# Fitting a minibinder to a dioxygenase small subunit

How can a small protein grip a surface where exposed backbone, greasy side chains and charges lie side by side? The target, the small subunit of an alphaproteobacterial 2-halobenzoate 1,2-dioxygenase, posed that problem with a strand edge flanked by loops and a helix bearing leucines and arginines.

Target sequence: MTPTKEELIQFVLHECRLLDDCEYEQWLDLFLEDGMYWMPLDYQTEEEKLTTSLFYEDKLLLDTRIRRYAGDRTFSQQPKSRCQHLLQTPMVDSVDETKNEYKLYTPFQYVEYRLGETQTFSGWMRHTLSILDNKLKIKQKRIDLINSDAAHRSIQLFI

Starting 94-residue minibinder: GSLKIFAIKLKNLKELEEFIEKLEKSGLRIISVYIQAGQLFDDFPDVAPGYGYPYVVIRAVDKKDPNEHYVYLVTIEGLQDIEKEIFELLRKIR

Predicted complex (target, then binder):
């Protein structure tokens, strides 16, 4: 079944809502088994592997990150961080049914609050989605930051 | 799958080449090598001091058990000055 434009847009909105609600297991389930979370330093790169990235992580690494965040942080000494995604309406950039690829482009602002301080990041999300078992899944979530000094800042949660 | 994570400090490109060769001979299959600048895991406090945040990530699996995954986080002093040489090495591997 070919997804509608509205279904594609709602998927991106839902994906970020799960992150804002700290529903990390449900969020991770949106990824294909070989899905990638990619935040390159060079927002113009076409090279995926021979370039430096802030994050270039598959589902196993993302799961490990989620589990480590939940593990030793259950004690009262480590208050949980909070985040918020502010998105412009996602735009469908391309539909390629032959390749099972649906690409969306979403300008965003992301705020992360930790230990009394906030950090704000802005940029563009680029989702490549695929259909598997009649469900939309993430093949790649690419995040391009406009902040030239993003490499100095720790991002604790997920954009 | 299970994931084991190791932090390794190396001196230079030559030692990186030797470490990769050692892993390939040791019953592991390397599935990717890349450079990452953010914290791989958000454990306080860890970006390695003095390295400008980049490090090499080596992903490997056990040849006998593909559910056994290994990650080697390799720091090299001055890595930011040799990124091109590292990318040339990585091009030859995969």
């Amino acid at each position: 079944m070919t997804p509608t434009k509205e279904e594609l847009i709602q998927f991106v909105l839902h994906e970020c809502r799960l992150l804002d609600d700290c529903e990390y297991e449900q969020w991770l389930d949106l990824f294909l088994e070989d899905g990638m979370y990619w935040m390159p330093l060079d927002y113009q790169t076409e090279e995926e592997k021979l370039t430096t990235s802030l994050f270039y992580e598959d589902k196993l690494l993302l799961d490990t990150r989620i589990r480590r965040y939940a593990g030793d942080r259950t004690f009262s000494q480590q208050p949980k961080s909070r985040c918020q995604h502010l998105l412009q309406t996602p735009m469908v950039d391309s539909v390629d049914e032959t390749k099972n690829e649906y690409k969306l482009y979403t300008p965003f602002q992301y705020v992360e609050y930790r230990l009394g301080e906030t950090q704000t990041f802005s940029g563009w999300m680029r989702h490549t989605l695929s259909i598997l078992d009649n469900k939309l899944k993430i093949k790649q979530k690419r995040i391009d930051l406009i902040n030239s000094d993003a490499a100095h800042r720790s991002i604790q949660l997920f954009i | 799958g299970s994931l084991k994570i190791f932090a390794i400090k190396l001196k230079n490109l030559k030692e990186l080449e030797e470490f990769i060769e050692k892993l390939e001979k040791s019953g592991l299959r390397i599935i990717s090598v890349y450079i990452q600048a953010g914290q791989l895991f958000d454990d306080f406090p860890d970006v390695a001091p003095g390295y400008g945040y980049p490090y090499v990530v080596i992903r490997a699996v056990d040849k006998k058990d593909p559910n056994e995954h290994y990650v080697y986080l390799v720091t090299i002093e001055g890595l930011q000055d040799i990124e091109k040489e590292i990318f040339e090495l990585l091009r030859k591997i995969r």

All structures and binding outcomes here came from computation, and none was measured. In the starting model, binder residues 35 to 38 paired with the backbone of target S53 and L54. Each variant was built on the best design so far and compared with it.

## 1. I31->L + L40->A

For the I31->L + L40->A variant, predicted binding improved. Binder position 31, in the second strand, made no lasting target contact with either residue. In the binder loop, alanine gave up L40's contact with target E57 but kept the backbone hydrogen bond to target R65. Removing a greasy group from beside a carboxylate may have helped, though neither swap was tested alone. Both were carried forward.

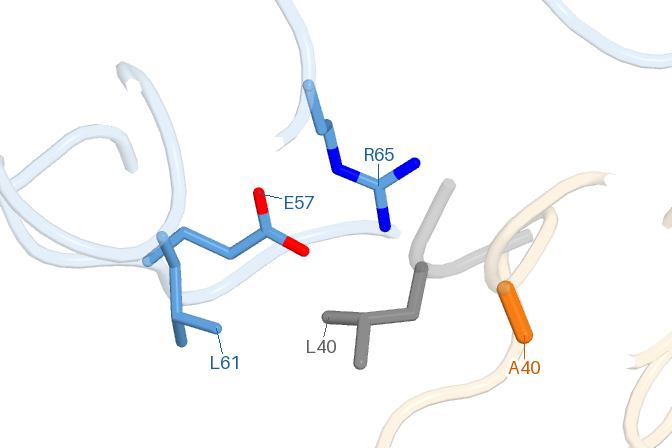
L40->A near target E57, L61 and R65, with the old side chain gray, the new one orange and target residues blue. These views use one predicted model apiece and draw its polar contacts as dashes; some don't hold up in repeat predictions, and the text doesn't count them.

## 2. E83->I + L90->Y

The predicted effect of E83->I + L90->Y on binding was a large reduction. Both positions lay in the binder's second helix. E83 had hydrogen-bonded to target T52, which isoleucine only grazed, and tyrosine lost L90's contact with target L50. Either loss could have loosened this flank, and the pair was dropped.

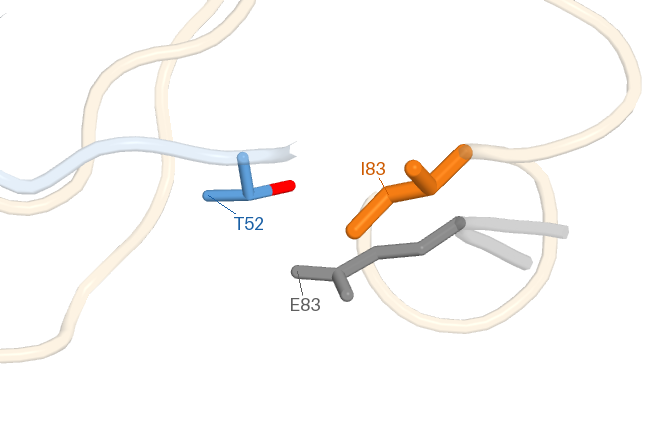
E83->I beside target T52.

## 3. I35->Y + H69->D

The takeaway for I35->Y + H69->D was that modelled binding deteriorated sharply. Binder I35 had rested against target T52 while pairing with the target S53 backbone, and binder H69 had touched target L60. The variant could not be placed reliably, so its contacts were unknown. Crowding at the strand edge or a charge beside leucine might have been responsible. Neither swap was kept.

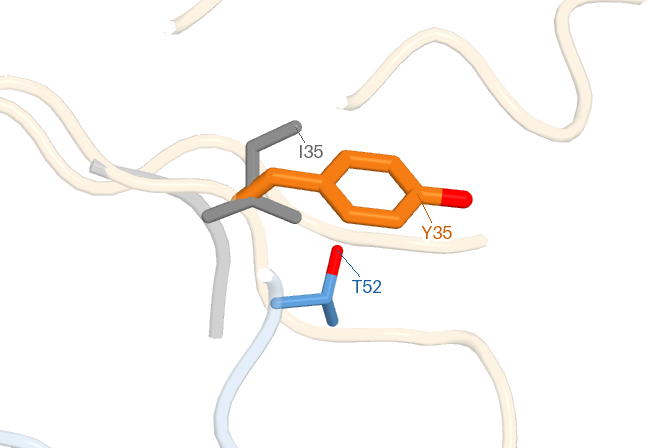
I35->Y near target T52, with the variant overlaid on the earlier design's pose.

## 4. L3->K + E83->N

In the presence of L3->K + E83->N, predicted binding appeared diminished. In the binder's first strand, lysine preserved L3's contacts with target L60 and T64, adding hydrogen bonds to them and a salt bridge to target D63. Binder N83, however, lost the hydrogen bond to target T52. The new polar contacts may not have covered that loss or their own cost in shedding water. The pair was discarded.

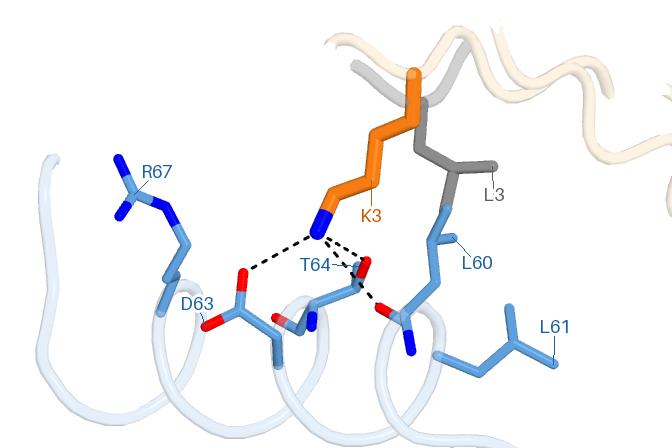
L3->K among target L60, L61, D63, T64 and R67.

## 5. Y51->E + F87->H

When introduced into this binder, Y51->E + F87->H severely impaired predicted binding. Binder loop residue Y51 had lain against target L54 and A151, whereas glutamate found no stable partner. Histidine retained F87's contacts with target L50 and T51, though with a more polar ring. The backbone bond from binder G38 to target L54 also vanished, suggesting that the strand pairing had frayed. Neither swap survived.

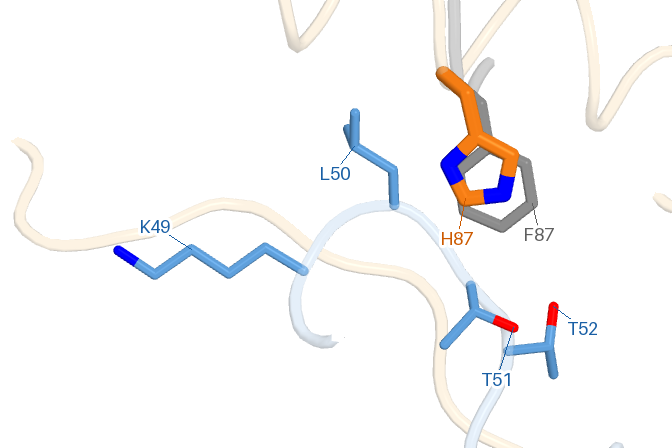
F87->H beside target K49, L50, T51 and T52.

## 6. Q36->S + L90->A

For the Q36->S + L90->A variant, predicted binding deteriorated greatly. Binder Q36 had reached across target L54 and F55 and hydrogen-bonded to target E57 and the Y56 backbone. Serine managed only a bond to the target S53 backbone, while binder A90 scarcely reached target L50. Both side chains were probably too short to fill the space, and both were dropped.

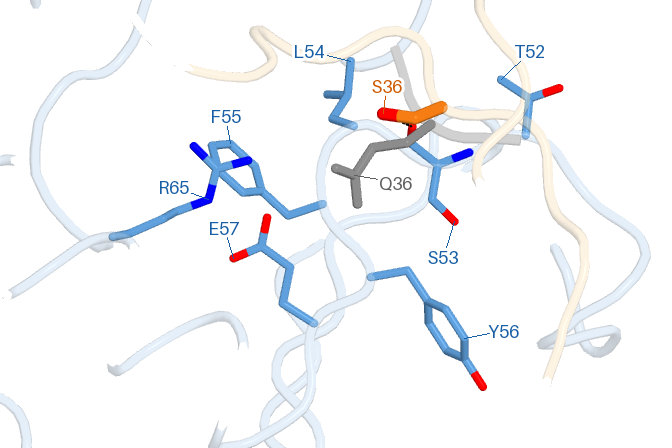
Q36->S along target residues T52 to E57, with R65 also drawn.

## 7. G1->Y + F41->T

The computed effect of G1->Y + F41->T on binding was a steep reduction. Tyrosine at the binder's N-terminus turned a glancing touch on target L60 into real contact. Threonine, however, lost the loop residue F41's hold on target T64, R65 and R68, and the neighbouring backbone bonds to target R65 disappeared. An aromatic ring suits arginine's flat head and long stem, so its removal plausibly unsettled the loop. The variant was set aside.

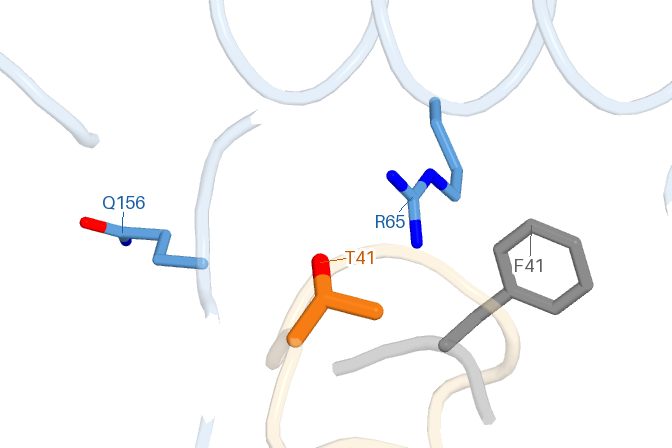
F41->T with target R65 and Q156, the old binder overlaid on the new pose.

## 8. Y34->H + Y55->Q

For Y34->H + Y55->Q, the takeaway was that predicted binding deteriorated. Histidine preserved both binder Y34's packing against target Y56 and its hydrogen bond to that residue's backbone. Binder Y55, in the third strand, had only brushed target R65, and glutamine made no lasting contact. Binder A40 lost its bond to target R65, but the contacts gave no clear explanation. Neither swap was retained.

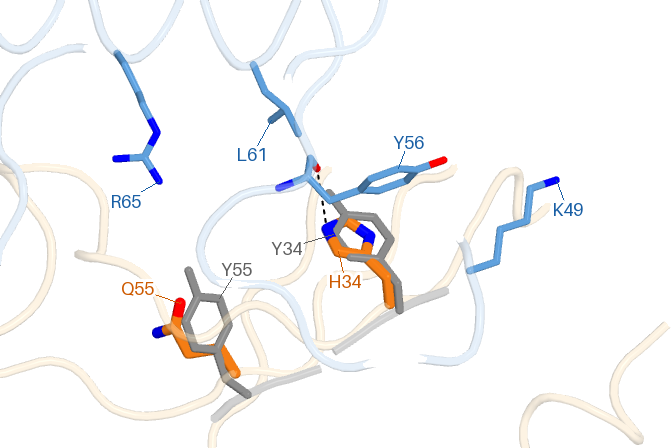
Y34->H + Y55->Q near target K49, Y56, L61 and R65.

## 9. D42->Q + E83->D

With D42->Q + E83->D present, modelled binding appeared greatly diminished. Binder loop residue D42 had only skimmed target R73, while glutamine hydrogen-bonded to target S154. Binder D83 kept glutamate's charge but lost target T52, probably for lack of reach. The binder also moved, breaking hydrogen bonds from its Q36 and G38 to the target strand. The pair was dropped.

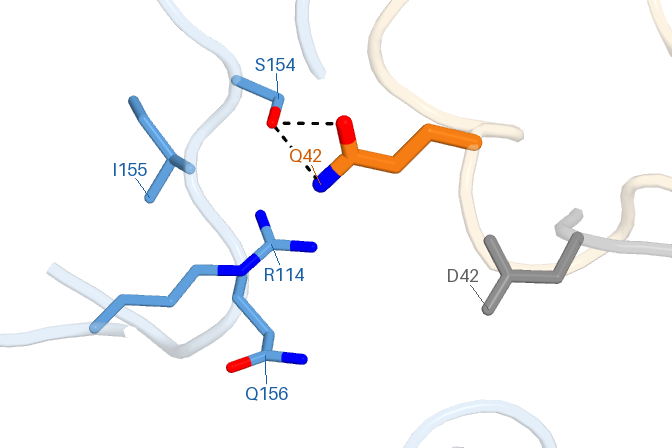
D42->Q near target R114, S154, I155 and Q156, the old binder overlaid on the new pose.

## 10. Y34->T + A37->V

Introducing Y34->T + A37->V impaired predicted binding. Binder T34 still touched target Y56 but no longer bonded to its backbone. Valine kept A37's backbone bond to target S53 and added contact with target T52 and L54, while binder Q36 lost target L54 and E57. Either the missing bonds or extra bulk at the strand edge could have cost more than was gained. The variant was not kept.

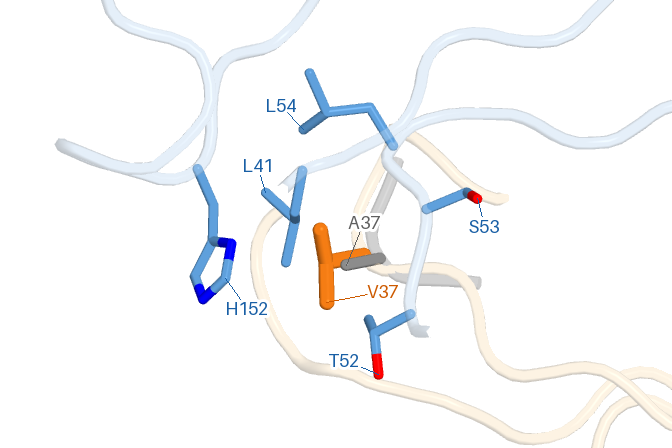
A37->V among target L41, T52, S53, L54 and H152.

## 11. L3->K + Y51->D

For the L3->K + Y51->D variant, computed binding deteriorated sharply. Binder K3 again formed a salt bridge with target D63, but now sat close to the like charge of target R67. Aspartate surrendered Y51's contacts with target L54 and A151 and only grazed target H152. As in variant 5, an acid seemed a poor substitute for a ring covering nonpolar surface. Both swaps were discarded.

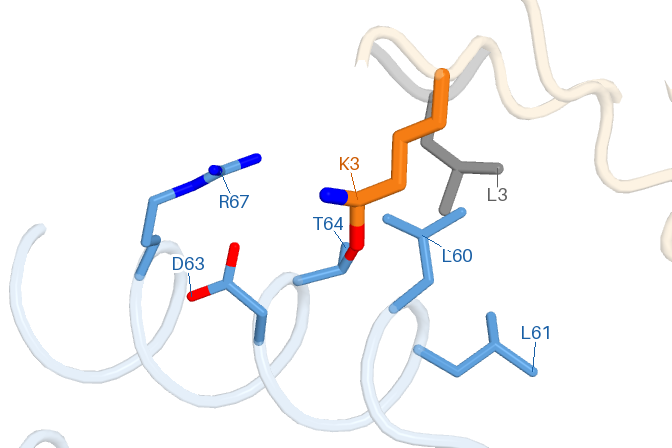
L3->K beside target L60, L61, D63, T64 and R67.

## 12. E83->D + F87->W

The predicted effect of E83->D + F87->W on binding was a reduction. Tryptophan covered target L50 and T51 as binder F87 had, without finding new partners. Binder D83 once more failed to reach target T52, making that missing hydrogen bond a reasonable suspect. The best design so far stayed unchanged.

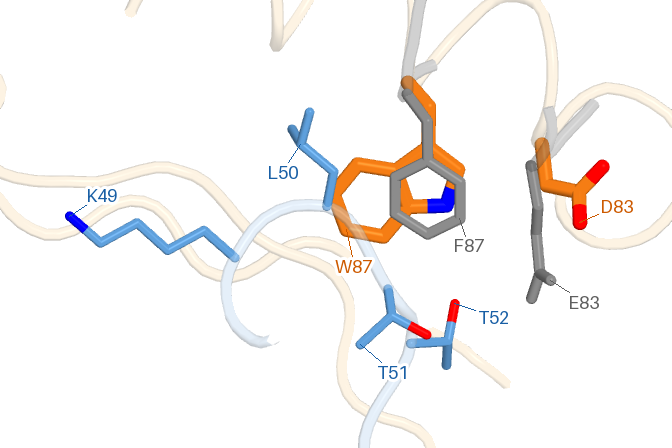
F87->W + E83->D beside target K49, L50, T51 and T52.

## 13. A40->S + Y51->S

The takeaway for A40->S + Y51->S was a large drop in predicted binding. Binder S40 kept the backbone bond to target R65, although binder F41 lost target T64 and R68. Binder S51 traded tyrosine's contacts with target L54 and A151 for a hydrogen bond to the target H152 backbone. With a neutral replacement also faring badly, the missing ring seemed a likelier problem than charge alone. Neither swap was kept.

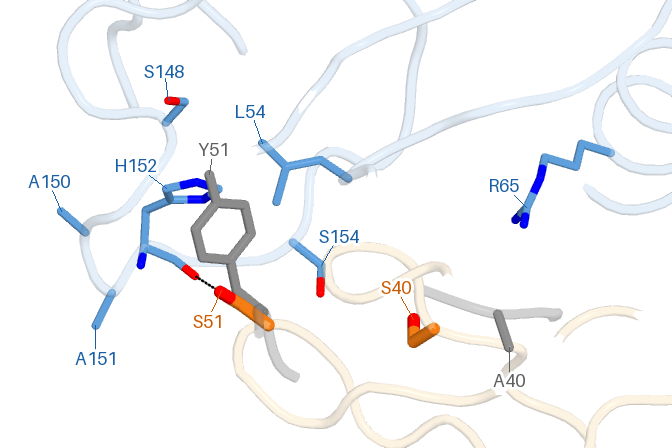
Y51->S + A40->S near target L54, R65, S148, A151, H152 and S154.

## 14. S32->F + Y34->T

In the presence of S32->F + Y34->T, predicted binding appeared greatly enhanced. Binder S32, in the second strand, had made no lasting contact, whereas phenylalanine nestled among target M36, Y56, D58 and L61. Binder T34 again touched target Y56 without the backbone bond. Since Y34->T had been part of a loss in variant 10, burial of this largely nonpolar patch by F32 was the likelier cause, though threonine may have made room for it. Both swaps were carried forward.

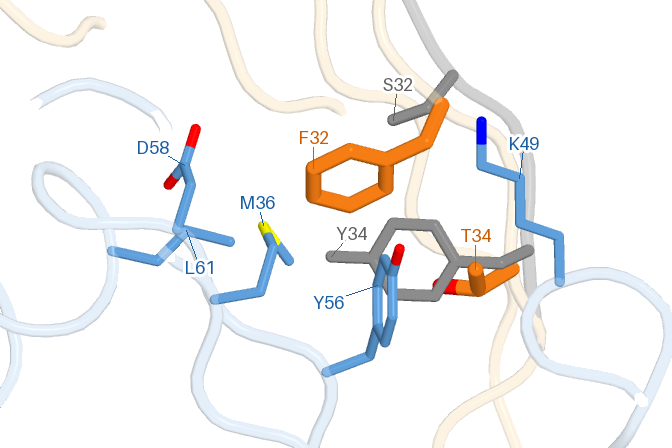
Y34->T + S32->F among target M36, K49, Y56, D58 and L61.

## 15. E83->I + L90->Y

When introduced into the updated binder, E83->I + L90->Y severely impaired predicted binding. Binder I83 again lost the hydrogen bond to target T52. Unlike in variant 2, binder Y90 did maintain leucine's contact with target L50, so the missing bond was the more consistent suspect. Binder Y51 also lost target S154 and I155. The pair was dropped.

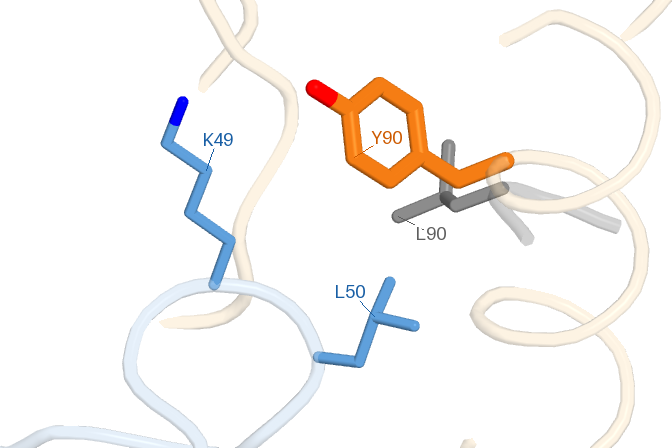
L90->Y beside target K49 and L50.

## The resulting design

Variant 14 was the best overall, carrying I31->L + S32->F + Y34->T + L40->A. Its interface was modelled with confidence, and its predicted binding was far better than that of the starting design.

Final sequence: GSLKIFAIKLKNLKELEEFIEKLEKSGLRILFVTIQAGQAFDDFPDVAPGYGYPYVVIRAVDKKDPNEHYVYLVTIEGLQDIEKEIFELLRKIR

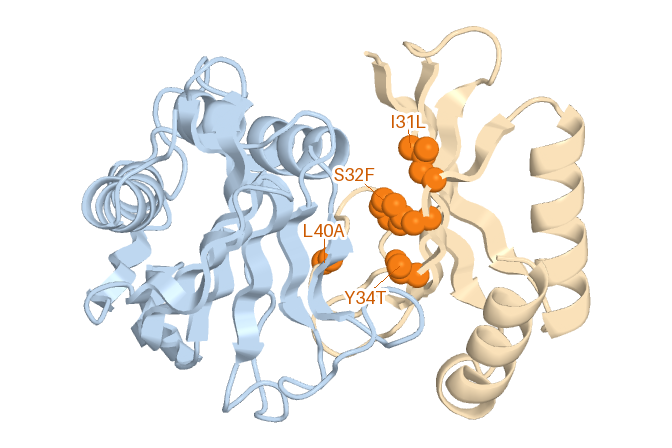
The final complex, with the target pale blue, the binder pale orange and the side chains that differ from the start as orange spheres.

## What this target wants from a binder

The predictions favored backbone pairing between binder residues 35 to 38 and target S53 and L54, with isoleucine at 35, a long glutamine at 36 and small residues at 37 and 38. Beside that pairing, they favored an aromatic at binder 32 over target M36, Y56 and L61, together with a compact threonine at 34.

On the flanks, they favored a tyrosine at binder 51 against target L54, H152 and I155, and a glutamate at 83 long enough to bond with target T52. Binder F87 and L90 supplied nonpolar cover for target L50. Binder L3, H69 and V71 lay against target L60 or L61, and binder R59 paired with target D58.

The predictions disfavored small or acidic residues at binder 51, shorter or nonpolar ones at 83, and extra polar contacts, such as those of lysine at 3, gained while established ones were lost. Shrinking binder F41 also accompanied a large loss, although it made no steady contact in the final model. Because every swap came with a partner, these preferences for single positions remained inferences.